Target, a HEAT repeat domain-containing protein from Flavobacterium: MKCFKVFCVLILFAFINCKKKTENFVPTTKLDVILKKDDLSKAYYDFRIENPYLSYLLKDRASFEKFINNIRTEDMLLLTECENPMVRCFAFKALIQQNYPKIREILSRHKFDNQDVEYFSGRCIKMKISVKDYMLQQLSPYSENKYSFNKAQYKHIQNEFWKN

Starting minibinder: MRLEDLDDEDRKEVVLFALSILLEMRKAGESIDEDLVEEVIEAYKEGDYKKAYEAAIEAMRRALS

The predicted pose of the binder on its target:
């Protein structure tokens, strides 16, 4: 009788702990629940299979081009300060393609942005780069954008960024 | 090309891209307004892709403000 009561309590405690772990482990956001349930969830999932990383979209995908042509510059500026480092890189590239005239000021604000992102080099090789180095690369002399540095300027800025 | 100049398939794609941004923001710990996310979902299902897009952008703005 006593061993059975102790055994039942242990089983009940285990079930309660499993339930609590599951509930505490999975965030209770409506976004996660809604995206798992229906026709939008399938459309979103199919889109994510074709675009598994935001960094993959940075390779001039058609979806990237459509999105940046339809978002306001002020909204992209907000995204350069997002906590997600990949979103900061994405917003920076989008601002360059929108010909944002103060893009070098954005670069300067991120000169200590040492957080790493993963990206594809174009041969399906995954590589790591810091946000600051990614942003600087987008303004290299070999880039084809209006605000890129010349070789002398680029060398100088690289040295300044690499001191940190 | 503005959103109103796109066909419905391209508009859907723009909305799905905006949702991808929101999910990446949430994954990094940003607080996302879930009522706005519900508005995105509802408008998308109704075929109102401009409304869905604007709600997604507003959710991004509020998370960053």
């Amino acid at each position: 009788m006593k061993c059975f009561k102790v055994f039942c309590v242990l089983i009940l405690f285990a079930f309660i702990n499993c339930k609590k772990k599951t509930e505490n482990f999975v965030p209770t956001t409506k976004l996660d629940v809604i995206l798992k349930k229906d026709d939008l969830s399938k459309a979103y999932y199919d889109f994510r299979i074709e675009n598994p990383y935001l960094s993959y979209l940075l390779k001039d995908r058609a979806s990237f081009e459509k999105f940046i042509n339809n978002i306001r510059t002020e909204d992209m500026l907000l995204l350069t300060e997002c906590e997600n480092p990949m979103v900061r890189c994405f917003a920076f590239k989008a601002l360059i393609q929108q010909n944002y005239p103060k893009i070098r000021e954005i670069l300067s604000r991120h000169k200590f942005d040492n957080q790493d992102v993963e990206y594809f080099s174009g041969r399906c090789i995954k590589m790591k780069i810091s946000v600051k180095d990614y942003m600087l690369q987008q303004l290299s002399p070999y880039s084809e954008n209006k605000y890129s540095f010349n070789k002398a300027q680029y060398k100088h800025i690289q040295n300044e960024f690499w001191k940190n | 090309m503005r959103l109103e100049d796109l066909d419905d398939e391209d508009r859907k794609e723009v909305v799905l891209f905006a949702l991808s941004i929101l999910l990446e923001m949430r994954k990094a710990g940003e607080s996302i307004d879930e009522d706005l996310v519900e508005e995105v979902i509802e408008a998308y299902k109704e075929g109102d892709y401009k409304k869905a897009y604007e709600a997604a952008i507003e959710a991004m703005r509020r998370a960053l403000s």

All structures and all effects on binding were computed rather than measured.

## Variant 1

After F17→W and E24→K, predicted binding deteriorated sharply relative to the starting design, which remained the running best. Binder F17 had nestled among target F47, L57, S63, F67 and F90, while E24 hydrogen-bonded to target N84. The variant could not be placed reliably, so crowding by tryptophan and harm from the charge reversal were both only possibilities.

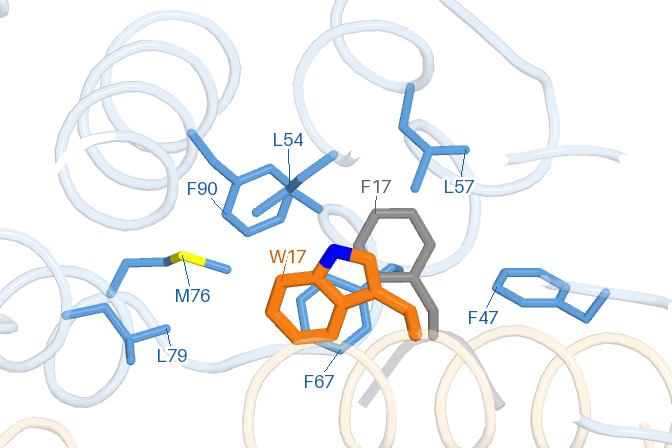
F17→W overlaid on the earlier pose near target F47, L57, F67 and F90, with the old side chain gray, the new one orange and target residues blue. Here and below, any dashes link polar atoms that lie close in one sampled model; only those that persist from model to model count as bonds in the text.

## Variant 2

Swapped into the running best, S20→T boosted predicted binding and was kept. Serine had grazed target Y44 and F47, whereas threonine grazed target L57. The added methyl may have suited these nonpolar neighbors, but such faint contacts did not explain the gain.

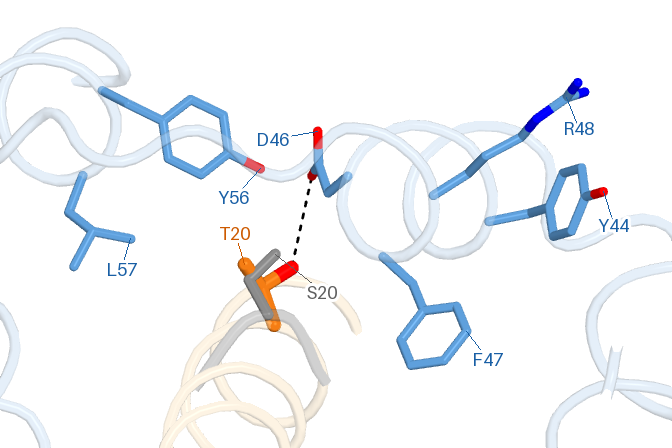
S20→T near target Y44, F47, R48 and L57.

## Variant 3

Adding L23→I and S31→K was predicted to make binding tighter, and both were carried forward. In the binder's first helix, L23 had touched target L35, and I23 also reached target L31 and Y44. Binder loop position 31 made no lasting contact with either side chain. Isoleucine's branching may have fitted the hydrophobic patch better, though neither substitution was tested alone.

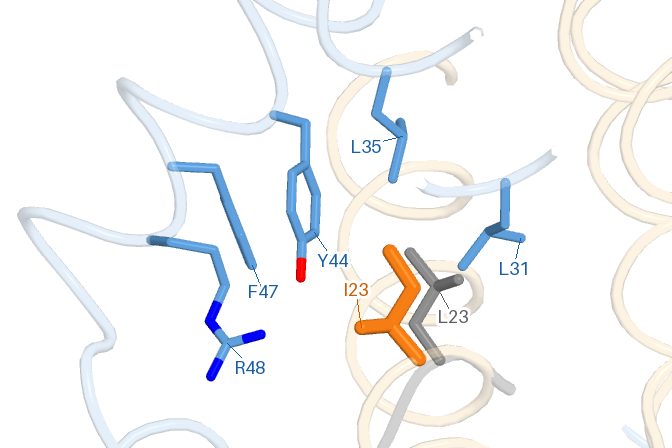
L23→I near target L31, L35 and Y44.

## Variant 4

A28→R with I41→L greatly weakened predicted affinity, and the pair was dropped. Binder A28 had rested against target E83 and N84, and I41, in the second helix, against target I34 and L40. Arginine may have been too large for alanine's place, but there was no dependable model to check this against.

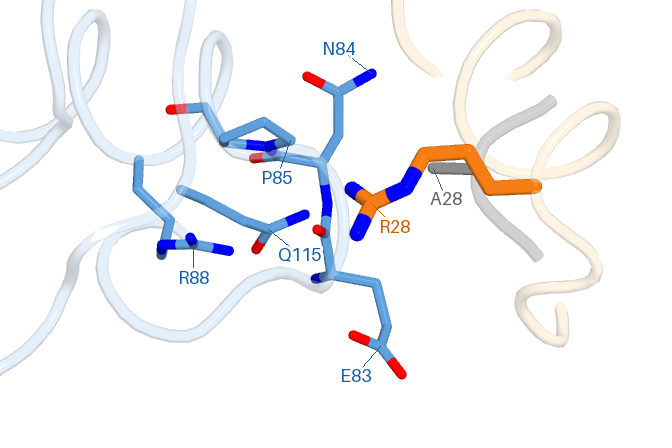
A28→R overlaid on the earlier pose near target E83, N84 and R88.

## Variant 5

Modelled binding after F17→N and R61→H fell steeply, so neither was kept. The substitutions removed an aromatic ring from among target L57, F64, F67 and F90, and a third-helix arginine that had formed a salt bridge with target D75. Either loss could have mattered, and the variant's position on the target was uncertain.

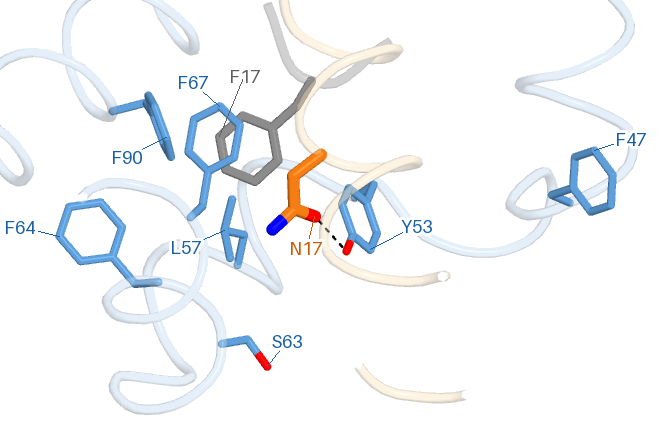
F17→N near target L57, F64, F67 and F90.

## Variant 6

Introduced alone, I23→W severely impaired predicted binding and was discarded. Tryptophan left isoleucine's partners, target L31, L35 and Y44, to lie against target N24, F25 and R48 and hydrogen-bond to D32. Binder R26 lost its salt bridge to that aspartate. The ring was probably too bulky for the patch that isoleucine had occupied.

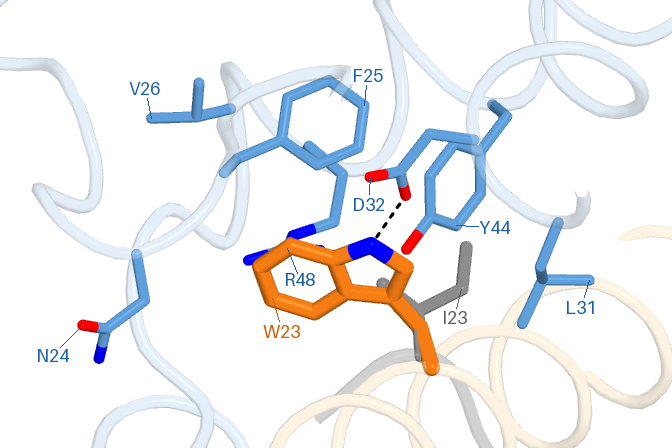
I23→W near target N24, F25, D32 and R48.

## Variant 7

Adding E34→Q and Y44→L was expected to make binding much weaker, and the running best stood. In the binder's second helix, E34 had hydrogen-bonded to target T29 and the backbone of K30, which Q34 only brushed. Binder L44 retained tyrosine's contact with target L40. The lost hydrogen bonds could not be separated from the lost aromatic ring as causes.

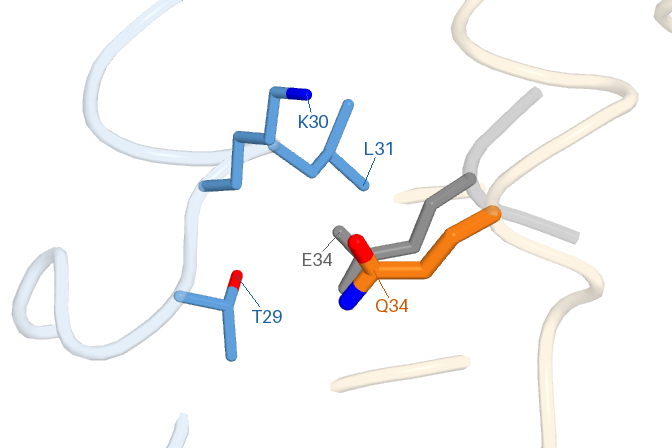
E34→Q near target T29, K30 and L31.

## Variant 8

With I21→M and Y44→I, computed affinity dropped far below that of the running best, and neither was retained. Binder I21 had fitted against target F67, V87 and F90, and binder Y44 against target L40. No trustworthy complex emerged. Both replacements were hydrophobic, suggesting that shape also mattered at one or both sites.

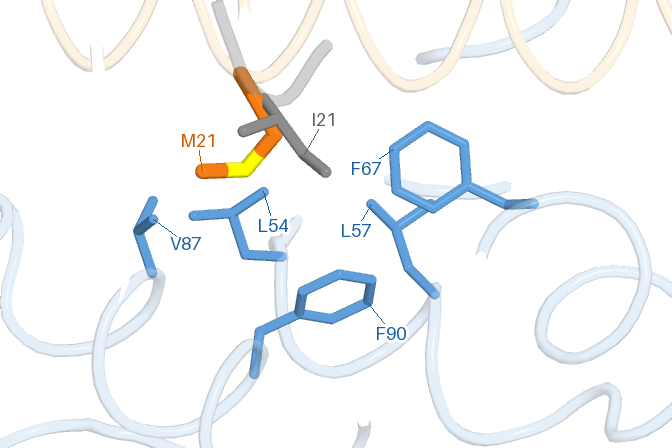
I21→M overlaid on the earlier pose near target F67, V87 and F90.

## Variant 9

After R26→I and Y53→F, predicted binding improved, and this variant became the running best. Binder position 26 gave up a hydrogen bond to target T29 and a salt bridge to D32, keeping contact with L31 and adding target V26. In the binder's third helix, F53 still lay against target F67 and N70, without tyrosine's hydrogen bonds to the backbone of N70 and I71. Nonpolar contact may have outweighed these polar bonds, which compete with water, but the credit belonged to the pair.

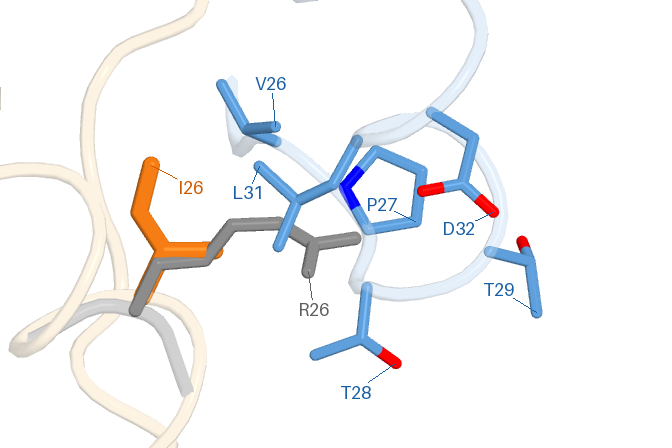
R26→I near target V26, T29, L31 and D32.

## Variant 10

Swapped into the running best, E34→V and M60→L did not appreciably alter modelled binding and were not adopted. Binder V34 lost the salt bridge to target K30 but kept a backbone hydrogen bond to N24 and contact with V26. Binder L60 met target L79 as methionine had. The salt bridge appeared dispensable in this setting.

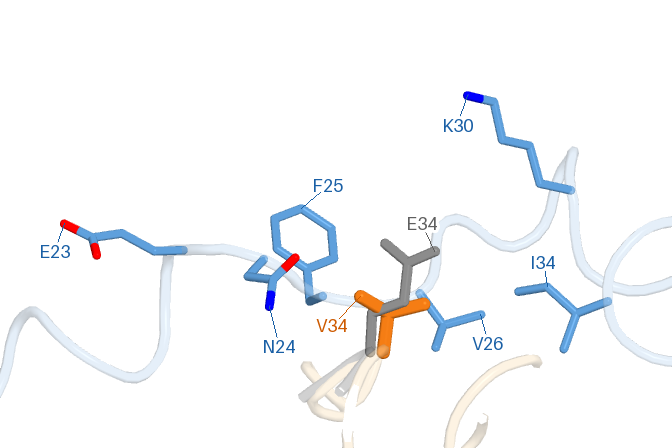
E34→V near target N24, V26 and K30.

## Variant 11

Adding I21→Y and A28→E made predicted binding far weaker, and both were set aside. Binder Y21 kept target V87 and F90 but lost L57 and F67. Binder E28 kept target N84 but lost E83. A poorly fitting ring, repulsion between the glutamates, or both may have been responsible.

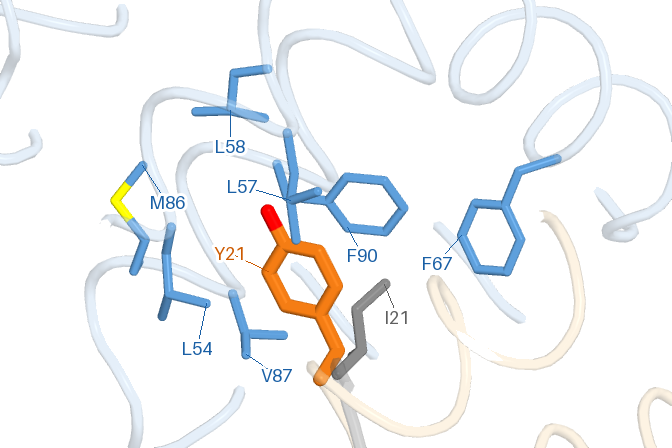
I21→Y near target L57, F67, V87 and F90.

## Variant 12

A18→L with I21→T greatly reduced expected affinity, leaving the running best unchanged. Binder A18 and I21 had both contacted target F67 from neighboring turns of the first helix. The variant gave no reliable bound arrangement. Leucine might have crowded that ring, or threonine's hydroxyl might have been ill suited to the nonpolar surface.

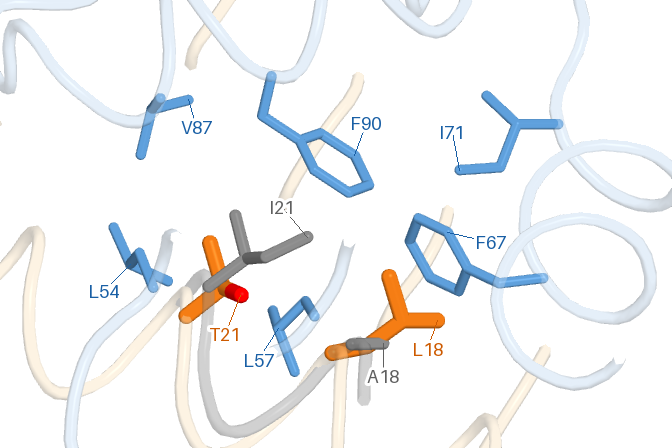
A18→L and I21→T overlaid on the earlier pose near target L57, F67, V87 and F90.

## Variant 13

Predicted binding after E13→L and E34→D remained comparable, and neither was carried forward. Binder L13 exchanged a hydrogen bond to target S63 for close contact with F47 and S63. The shorter binder D34 kept the salt bridge to target K30 but lost N24 and V26. These gains and losses may have been minor or may have cancelled.

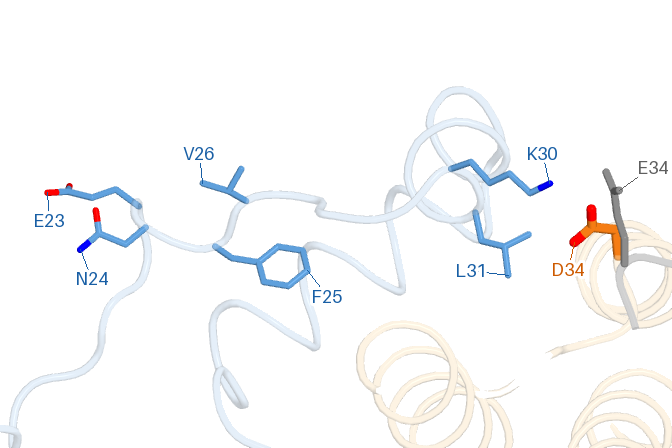
E34→D near target N24, V26 and K30.

## Variant 14

Placed in the running best, D10→N and I57→W strongly impaired computed binding and were dropped. Binder N10 made a hydrogen bond to target K66 in place of a salt bridge. Binder W57 kept target I71 and D75 and added F67 and L79, while binder M60 lost its contact with L79. The missing charge or crowding by tryptophan could have outweighed the new contacts.

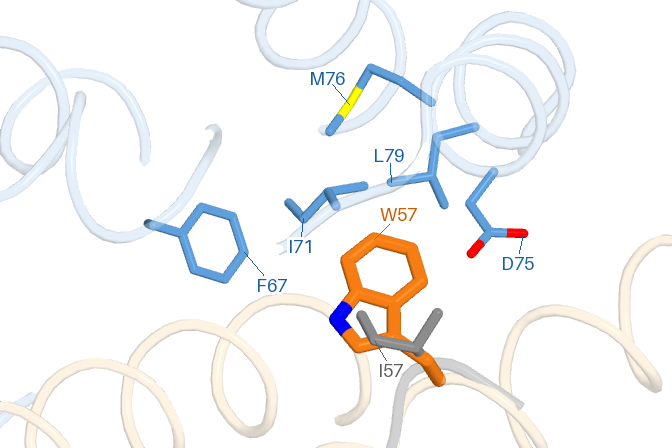
I57→W near target F67, I71, D75 and L79.

## Variant 15

Adding L16→Y and M25→L was predicted to make binding weaker, so the running best stayed. Binder Y16 touched target L40 and A43 but lost leucine's aromatic partners, target Y44 and F47. Binder L25 kept target L79 and C82 and added V87. The contacts pointed toward position 16, though the pairing left this uncertain.

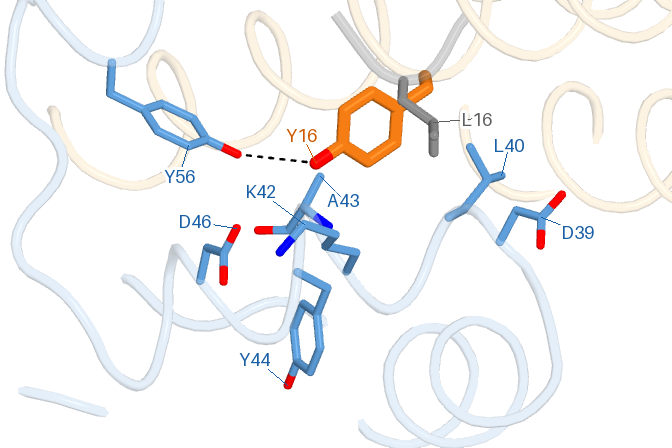
L16→Y near target L40, A43 and Y44.

## Variant 16

L3→I with L16→F left predicted affinity about as it was, and neither was adopted. Binder F16 preserved contact with target A43, Y44 and F47 and added L40, suggesting that a ring without a hydroxyl could be accommodated. In the binder's opening loop, I3 kept the backbone hydrogen bond to target N70 but no longer leaned against it.

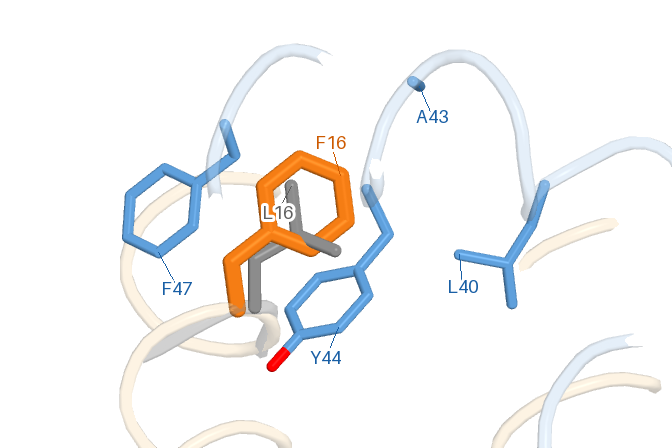
L16→F near target L40, A43, Y44 and F47.

## Variant 17

After L16→A, modelled binding deteriorated, and leucine was retained. Alanine only skimmed target A43 and Y44 and did not reach F47. This single substitution suggested that binder position 16 needed enough nonpolar bulk to span the patch.

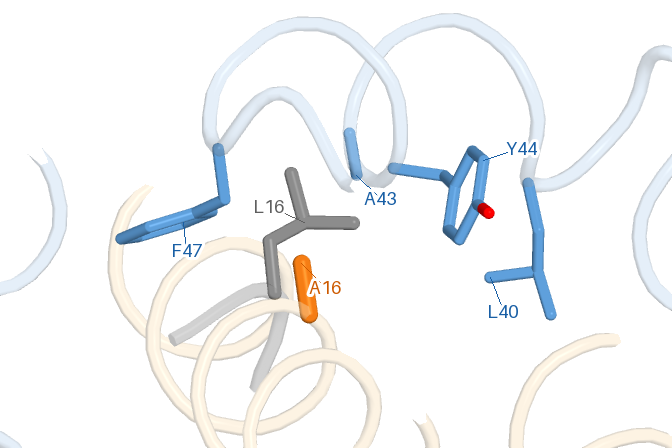
L16→A near target A43, Y44 and F47.

## What the predictions favored

The overall best design: MRLEDLDDEDRKEVVLFALTILIEMIKAGEKIDEDLVEEVIEAYKEGDYKKAFEAAIEAMRRALS

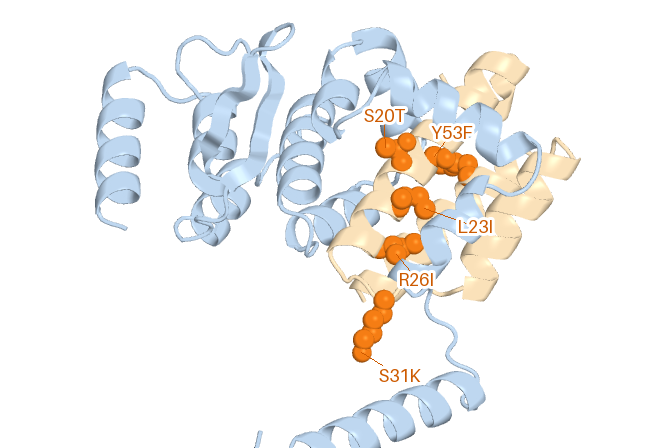
The whole complex, with the target pale blue, the binder pale orange and side chains differing from the start as orange spheres.

This design carried S20→T, L23→I, R26→I, S31→K and Y53→F. It was predicted to bind far better than the start, with a confidently modelled interface.

The predictions favored a closely fitted, hydrophobic first helix. Binder F17 and I21 supplied an aromatic ring and a branched side chain to target L57, F67 and F90. Every variant replacing either fared far worse, although each carried a second substitution. Leucine or phenylalanine suited binder position 16 against target Y44 and F47, and isoleucine suited position 23 against target L31 and L35. Threonine was preferred to serine at binder position 20, and I26 and F53 were favored as a pair.

Around this core, binder I41 and Y44 covered target L40, while binder I57, M60 and L64 lined the stretch from target I71 to C82. Binder D10, K45 and R61 formed salt bridges with target K66, D38 and D75, respectively, though none was tested in isolation. Binder positions 3, 13 and 60 tolerated the substitutions tried, and position 34 accepted valine or aspartate.

The clearest things to avoid in the binder were tryptophan at 23 and alanine at 16. Paired variants also argued, less directly, against long charged side chains at 28 and aliphatic replacements for binder Y44. Overall, the predictions favored nonpolar side chains matched in size and shape to each patch over added bulk.